# Fitting a nanobody to a mixed polar and nonpolar surface

How does a binder grip a surface where opposite charges, nonpolar patches and exposed backbone lie side by side? Every polar group it covers gives up water and needs a partner in return. That is the problem posed by this site on a bacterial pyridoxal phosphate homeostasis protein.

Target sequence: MNNIAANLEQINNRINNACQKSSRAPETVKLIAVSKIKPAEQIEEAFSAGQERFGESYVQEFRDKQPLVASPVEWHFIGALQSNKVKYLRGKVAMIHSVDRLSLAREISAQWSKIDQVANILLQVNVGDELSKSGCAPDELENLSRSIAPLPNLKICGLMCLPPHSDDPEQVRPYFAQLQRLSQQIKNLQLPNVEMTELSMGMSGDFEVAIEEGATLVRVGTAIFGARIKKA

Starting nanobody (VHH) sequence: EVQLLESGGGLVQPGGSLRLSCAASGRLPSNTIMAWFRQAPGKERELVSEIASPDDINYADSVKGRFTISRDNSKNTLYLQMNSLKPEDTAVYYCNANTMRNLRNFNYWGQGTLVTVSS

Folding the sequences together gives this model.
């Protein structure tokens, strides 16, 4: 019988196996359950099965859904974010993965200053050089990091990428390796408020390869929640 | 831990007014976001208004200009002044407090107070 708890167990086993093969402790990799377009009831079911971290991609959906989730989940925002919608995430999300420009970081800084809290962010890097995708160019990352680092009420915790699609996970390995190298380059700058401890990369089809290349946050959706034809 | 107790509901004629109160017991961080939601029979719970600070208040379009949310931090109490009430405002009204601790998001809810608007 296919259910969310069984799916989570399978995904966590795959994560543990990938960590073992890579000589990494399992606790260095955290699963983010991608919950866009899933009802609050499925989030509660996953939480009851031990899943604590959920990734939302659309601000209006998050606004509508977040109050309906009674369990104390750790919310991550992983989708494209317009500056005028940052206020709706303030104080409700543990991490924003999709910061790719100074103007967005400035708005996050301003909004979190209103509650005297530090926003945890990841910088999104366009590793595939695809003009239609979000993310800063790799060669702009150092300047962006230097510009964001002095902003108050912000902490750069690492990087995120969405590599080009491939049916073969080995074809995307170079992009994950690139993100890891970029992370080390930024870490070596020793900027204030920059820790570079997180690499958000790898999804359902390639997270084992991403783990081998240093991923700390992997984002899995349908493999956890199933197709839309099954309801909790 | 945190408990929210609503009061002030009742029966009122169209065009009338009511003031709802929500007393919080227990400790709320000063930057907690508080809100009023409502749920009419057979409908989903919907946001009516939320307040993060005196300068950061949001209202649903259906209540703008008629309802006023306010918060008294010294009394740990949230208010909703409802004027020009319509039959469509009939619902159970719920107090909500939302806070984040240790990266986890907590939602606290009251038991609700019934508002009935009928002629």
């Amino acid at each position: 019988m296919n259910n969310i708890a069984a799916n989570l167990e399978q995904i966590n086993n795959r994560i543990n196996n990938a960590c073992q093969k890579s000589s990494r402790a399992p606790e260095t990799v955290k699963l983010i359950a991608v919950s866009k377009i899933k009802p609050a009831e499925q989030i509660e079911e996953a939480f009851s099965a031990g899943q604590e971290r959920f990734g939302e991609s659309y601000v209006q959906e998050f606004r509508d859904k977040q109050p309906l989730v009674a369990s104390p989940v750790e919310w991550h925002f992983i989708g494209a974010l317009q500056s005028n919608k940052v206020k709706y995430l303030r104080g409700k999300v543990a991490m924003i993965h999709s910061v790719d420009r100074l103007s967005l970081a400035r708005e996050i800084s301003a909004q979190w200053s209103k509650i005297d809290q530090v926003a945890n962010i990841l910088l999104q890097v366009n590793v595939g050089d695809e003009l239609s995708k979000s993310g800063c160019a790799p060669d702009e990352l150092e300047n962006l990091s230097r510009s964001i680092a002095p902003l108050p009420n912000l902490k750069i915790c690492g990087l995120m990428c969405l590599p080009p699609h491939s049916d073969d996970p080995e074809q995307v390995r170079p992009y994950f390796a690139q993100l890891q190298r970029l992370s080390q380059q930024i870490k070596n700058l020793q900027l204030p408020n920059v820790e570079m401890t997180e690499l958000s990369m790898g999804m359902s089809g390639d997270f084992e390869v991403a783990i081998e290349e240093g991923a700390t946050l992997v984002r899995v959706g349908t493999a956890i929640f199933g197709a839309r034809i099954k309801k909790a | 831990e945190v408990q929210l107790l609503e009061s002030g509901g009742g029966l009122v004629q169209p065009g009338g007014s009511l003031r709802l109160s929500c007393a919080a017991s227990g400790r709320l961080p000063s930057n907690t976001i508080m809100a009023w939601f409502r749920q009419a029979p057979g409908k989903e719970r919907e946001l009516v208004s939320e307040i993060a600070s005196p300068d950061d208040i949001n209202y649903a379009d259906s209540v703008k200009g008629r309802f006023t949310i306010s918060r008294d931090n010294s009394k740990n109490t949230l208010y909703l002044q409802m004027n020009s009430l319509k039959p469509e405002d009939t619902a159970v009204y719920y107090c909500n407090a939302n806070t984040m601790r240790n990266l986890r998001n907590f939602n606290y809810w009251g038991q609700g107070t019934l508002v009935t608007v009928s002629s």

All structures and effects on binding here are computed from a model's assessment of the interface, and none is measured. Residues are numbered sequentially along each chain, without an antibody scheme. Each round alters the parent sequence, the best nanobody so far, in its binding loops, CDR1 to CDR3.

## Round 1

What does E50R+L103P do, given that the binder's E50 in CDR2 grazes target K92 and its L103 in CDR3 rests against target E74 and A94?

The pair is predicted to be strongly deleterious and is dropped. No reliable binding pose emerges. Arginine may repel K92, or proline may distort CDR3, but the two effects cannot be separated.

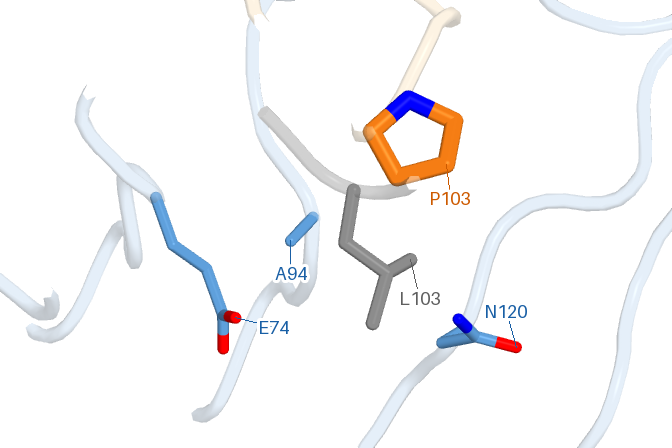
L103P is overlaid on the parent's pose, with the old side chain gray, the new one orange and target E74, A94 and N120 blue. In every panel, a dashed line is a polar contact in that particular model; some don't hold up in repeat predictions, and the text doesn't count them.

## Round 2

In CDR3, M100 lies against target K92 and V93, F106 covers target P72, and N107 hydrogen-bonds to the target backbone at Q66 and V69. How does M100Y+F106L+N107Q fare?

This is a far poorer predicted binder, so the parent sequence stays. Y100 shifts to A94, L106 hardly reaches P72, and Q107 keeps only the Q66 bond. Binder N98 gains a bond to the backbone of target G91, apparently too little to offset the loosened contacts.

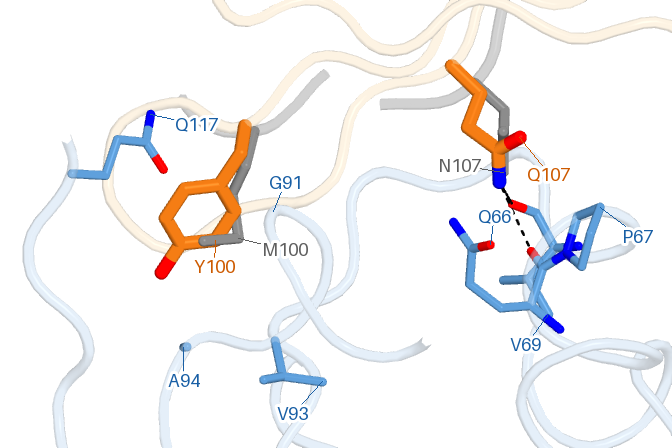
M100Y and N107Q are shown with target Q66, V69, V93 and A94.

## Round 3

What happens with two new aromatic rings, L103F+R104Y? Binder L103 contacts target E74 and A94, while R104 leans on target P72 and E52 and forms a salt bridge with the latter.

The change is expected to reduce affinity and is not kept. Both rings retain the old packing partners, and binder N105 and W109 gain bonds to the target backbone. Y104, however, offers E52 only an uncharged hydrogen bond, so the lost charge pairing is a plausible cost.

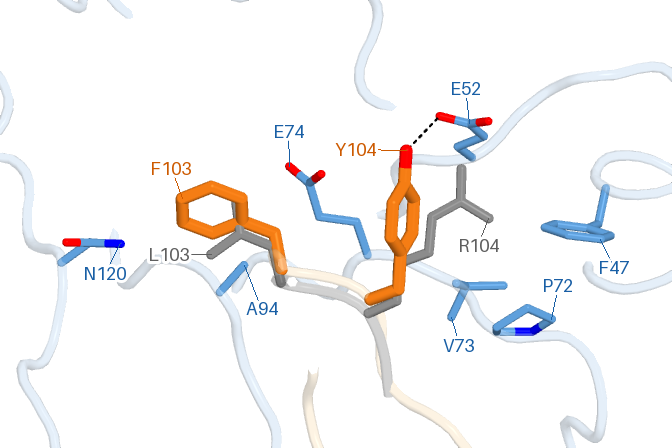
L103F and R104Y appear beside target E52, P72, E74 and A94.

## Round 4

How does the same tyrosine behave in M100V+R104Y, which replaces the methionine on target K92 and V93 along with the arginine on target E52 and P72?

The combination is computed to be highly unfavorable, leaving the parent sequence in place. The nanobody cannot be placed with confidence. Perhaps the short, branched valine lacks methionine's reach, compounding the loss of the positive charge.

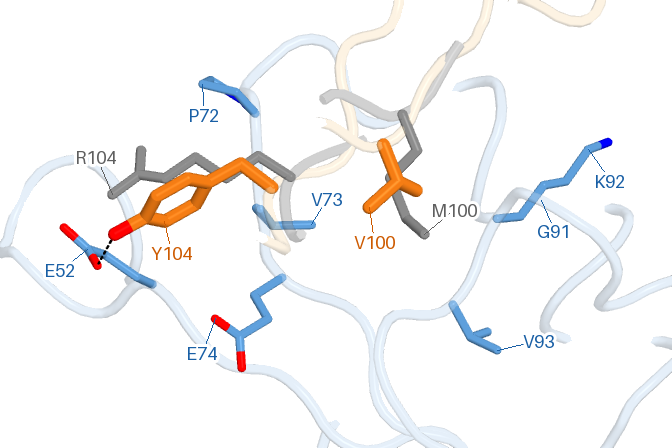
M100V and R104Y are drawn with target E52, P72, K92 and V93.

## Round 5

Binder N105 hydrogen-bonds to target Q66, touches W75 and pairs backbone to backbone with V73. What follows from M100W+N105I+F106L, which also changes the residues lying on target K92, V93 and P72?

The trio is predicted to destabilize the complex severely and is discarded. With no dependable pose, contacts cannot explain why. Tryptophan's bulk or the missing ring over P72 could contribute.

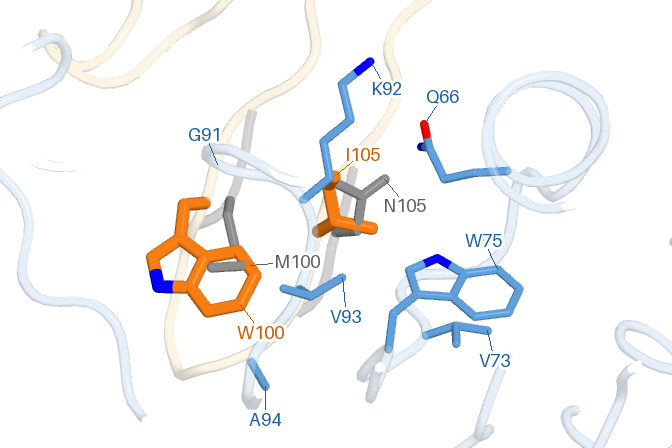
M100W and N105I are shown among target Q66, V73, W75 and K92.

## Round 6

What if N107L alone puts a nonpolar side chain where asparagine bonds to the backbone of target Q66 and V69?

The substitution is predicted to be beneficial and joins the parent sequence. L107 nestles against target Q66 and P67. Elsewhere, binder N98 gains a hydrogen bond to Q66, and binder D56 and R104 reach target K114 and V73, respectively. Exposed hydrogen bonds compete with water, so covering this patch with leucine may be worth more than the bonds surrendered.

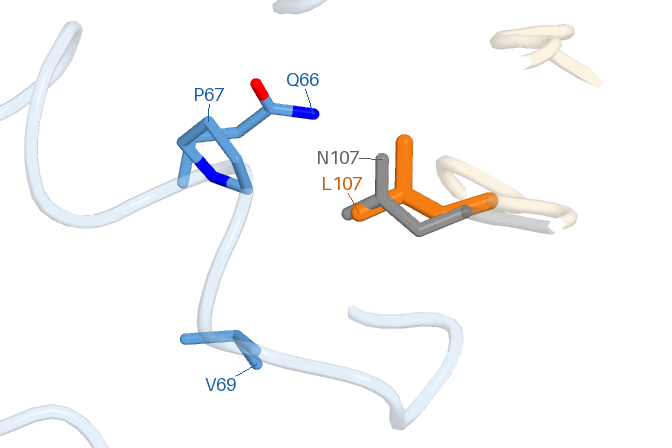
N107L appears with target Q66, P67 and V69.

## Round 7

In CDR2, D56 forms a salt bridge with target R90 and touches target K114. What does reversing its charge with D56R do?

Affinity is expected to fall sharply, and aspartate stays. R56 still touches K114, but the salt bridge disappears, as do the bonds from binder N98 and N105 to target Q66. The likely cause is a positive charge placed beside two positive target residues.

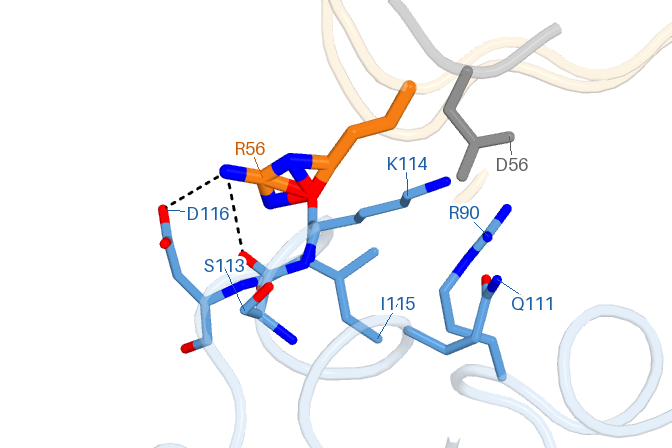
D56R is shown near target R90, K114 and I115.

## Round 8

Binder I33 in CDR1 skims target R90, G91 and K92, R104 now rests on target P72 and V73, and F106 also meets P72. Where does I33V+R104P+F106S lead?

It yields a much poorer predicted binder, which is set aside. No trustworthy pose is found. Proline removes a backbone NH and serine removes a ring, on either side of the residue paired with V73, so this stretch may lose both shape and packing.

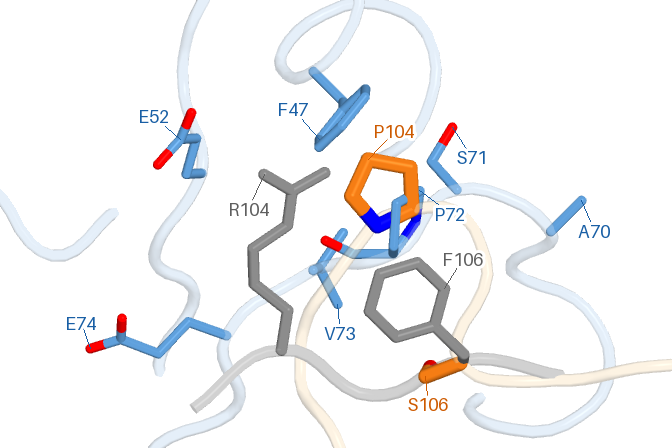
R104P and F106S are overlaid on the parent's pose beside target E52, P72 and V73.

## Round 9

How does T99I+M100F+L103G play out in CDR3? T99 has no consistent partner, M100 contacts target K92 and A94, and L103 contacts target E74 and A94.

The set is predicted to be neutral, and the parent sequence is retained. I99 finds no steady partner, F100 spreads over target G91 through A94, and G103 makes only glancing contact. Binder I33 gains packing on K92, while N105 loses its bond to target Q66. Gains around the ring may balance the losses.

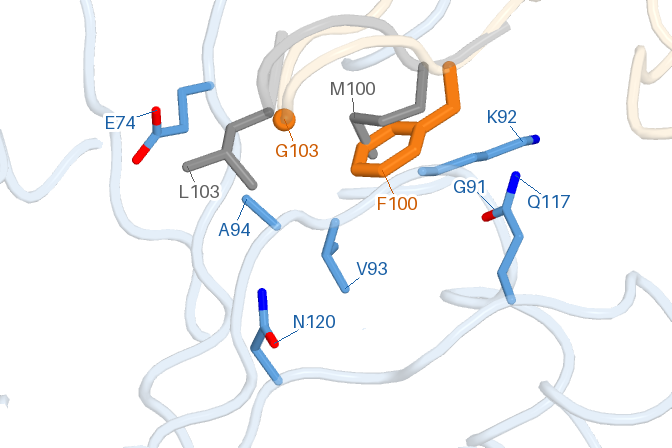
M100F and L103G are drawn with target E74, G91, K92, V93 and A94.

## Round 10

Binder N58 in CDR2 brushes target K87, N105 engages target Q66, V73 and W75, and F106 sits on target P72. What comes of N58D+N105S+F106Y?

Together they are expected to enhance affinity, and all three are carried forward. D58 forms a salt bridge with target R63. S105 keeps the Q66 and V73 bonds without the W75 contact, and Y106 stays on P72, although binder N98 loses its Q66 bond. The new charge pair is an attractive explanation, but this round does not isolate it.

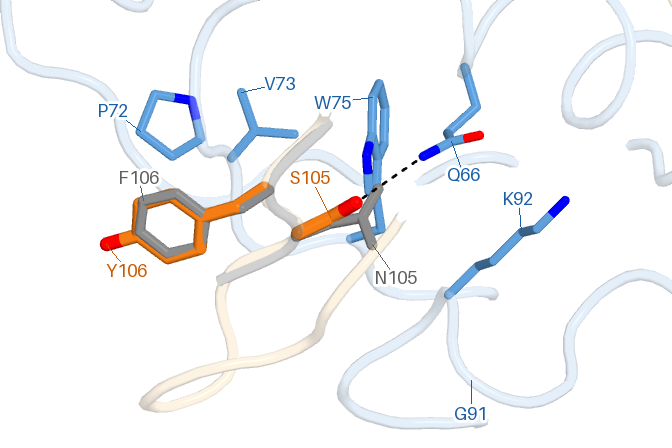
N105S and F106Y appear with target Q66, P72, V73 and W75.

## Round 11

In CDR1, N31 lies against target Q117. What is the effect of making it nonpolar with N31L?

The substitution is computed to be unfavorable, so asparagine remains. L31 touches target I115 as well as Q117, but the bridge from binder D58 to target R63 is lost. Extra local packing may shift the nanobody at the expense of another loop.

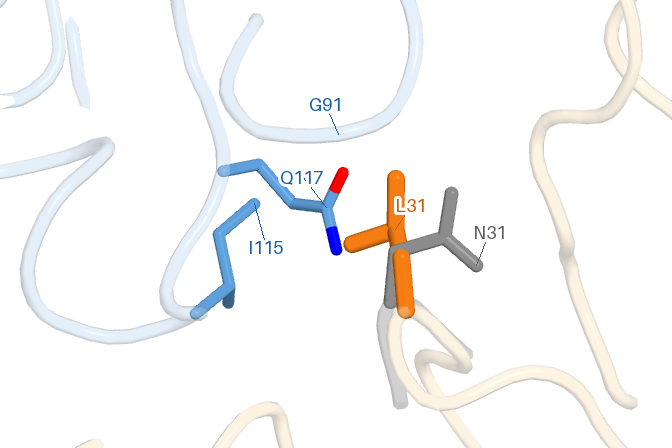
N31L is shown beside target G91, I115 and Q117.

## Round 12

What about R104H+S105Y, where binder R104 bridges to target E52 and contacts P72 and V73, and binder S105 bonds to target Q66 and V73?

The pair is predicted to destabilize the complex and is not adopted. Y105 keeps serine's bonds and adds packing against target Q66, W75 and K92, while binder I33 and M100 lose contacts around target G91. H104 hydrogen-bonds to E52 without a salt bridge. Histidine's mostly neutral state, or displacement of neighbors by tyrosine, could be responsible.

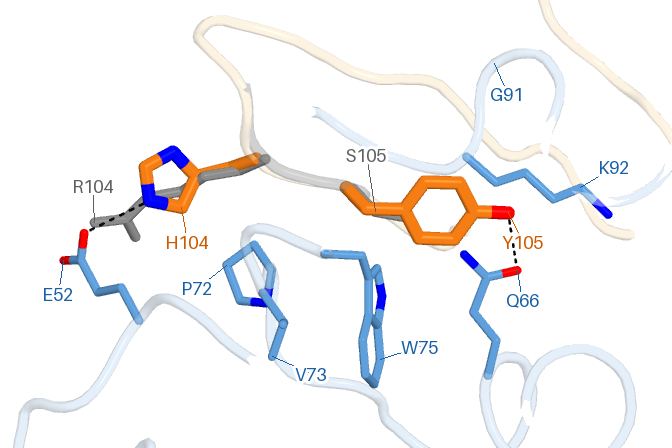
R104H and S105Y are drawn among target E52, Q66, P72, W75 and K92.

## Round 13

Binder D58 pairs with target R63, S105 bonds to target Q66 and V73, and L107 covers target Q66 and P67. How does the interface respond to D58N+S105T+L107Y?

The predicted effect is strongly deleterious, and the parent sequence stands. N58 has no lasting contact. T105 keeps the V73 pairing but trades Q66 for the backbone of target K92, and Y107 bonds to Q66 while leaving P67. Losing both the salt bridge and the proline contact probably contributes.

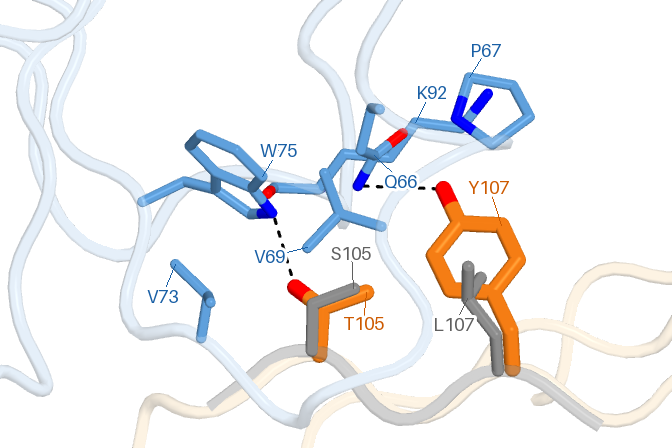
S105T and L107Y appear with target Q66, P67, V73 and K92.

## Round 14

Binder A52 in CDR2 only just reaches target R90 and I115, and N102 in CDR3 has no regular target contact. What does A52V+N102G bring?

It gives a better predicted binder, which becomes the parent sequence. V52 presses against target R90 and K114, whose long side chains offer nonpolar surface below their charged tips. G102 still has no partner, but binder N98 now bonds to target Q66 and the G91 backbone and touches K92. Valine may fill a gap and glycine may let CDR3 settle, though neither is tested alone.

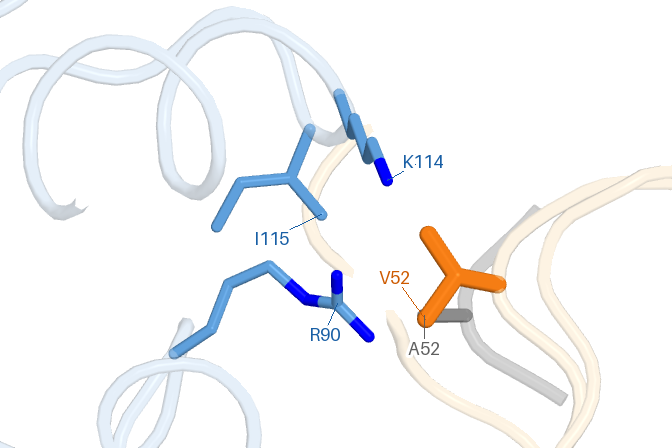
A52V is shown with target R90, K114 and I115.

## Round 15

What results from D58N+Y106T, which replaces the aspartate paired with target R63 and the ring lying on target P72?

These substitutions are expected to reduce affinity and are left behind. N58 merely grazes target K87, and T106 scarcely meets P72. The amide cannot form a salt bridge and threonine covers less than a ring, so either loss could account for the result.

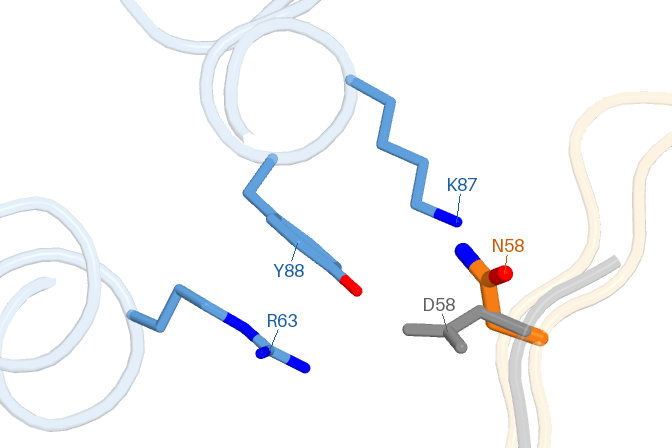
D58N is drawn beside target R63, K87 and Y88.

## Round 16

Binder S105 hydrogen-bonds to target Q66 and pairs with the backbone of target V73. What does S105I do on its own?

It is computed to leave binding about the same, so serine stays. I105 preserves the backbone pairing and exchanges the Q66 bond for packing against target W75 and K92. Binder M100 shifts toward target V93, and L107 loses touch with Q66. The trade appears roughly even, suggesting that isoleucine alone does not explain round 5.

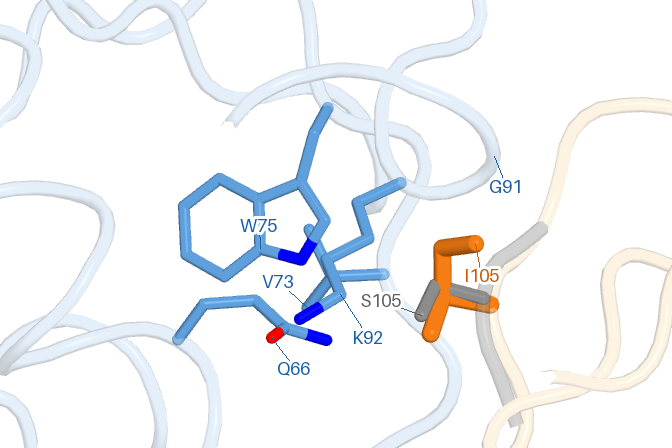
S105I appears among target Q66, V73, W75 and K92.

## What the predictions favor

The best design is the one from round 14, carrying A52V+N58D+N102G+N105S+F106Y+N107L. It is a far better predicted binder than the starting nanobody, and its interface is modelled with confidence.

Final sequence: EVQLLESGGGLVQPGGSLRLSCAASGRLPSNTIMAWFRQAPGKERELVSEIVSPDDIDYADSVKGRFTISRDNSKNTLYLQMNSLKPEDTAVYYCNANTMRGLRSYLYWGQGTLVTVSS

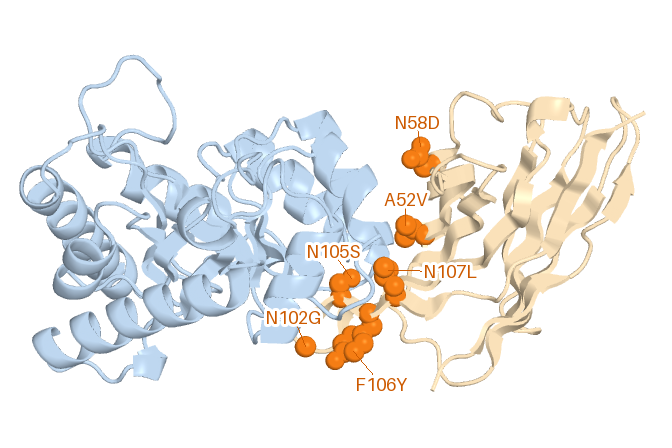
The whole final complex shows the target in pale blue and the binder in pale orange, with side chains that differ from the start as orange spheres.

The predictions favor an acidic CDR2 facing the target's basic residues: binder E50 with K92, D56 with R90 and K114, and D58 with R63. Among these, only position 56 is tested alone. Binder V52 adds compact nonpolar packing beside them.

In CDR3, they favor arginine at 104 opposite target E52, an aromatic ring at 106 over target P72, and leucine at 107 against target Q66 and P67, with framework F37 and W109 also meeting that proline. The evidence for 104 and 106 comes only from combined substitutions. Position 105 pairs with target V73 through its backbone and accepts either serine or isoleucine, while binder M100 and L103 supply nonpolar cover around target A94.

The predictions argue against a positive charge at binder position 56, leucine at 31, and combinations that remove the charge at 58 or 104, strip the ring from 106, or put proline at 103 or 104. Added packing looks most promising when it leaves the surrounding charge pairs and backbone pairing in place.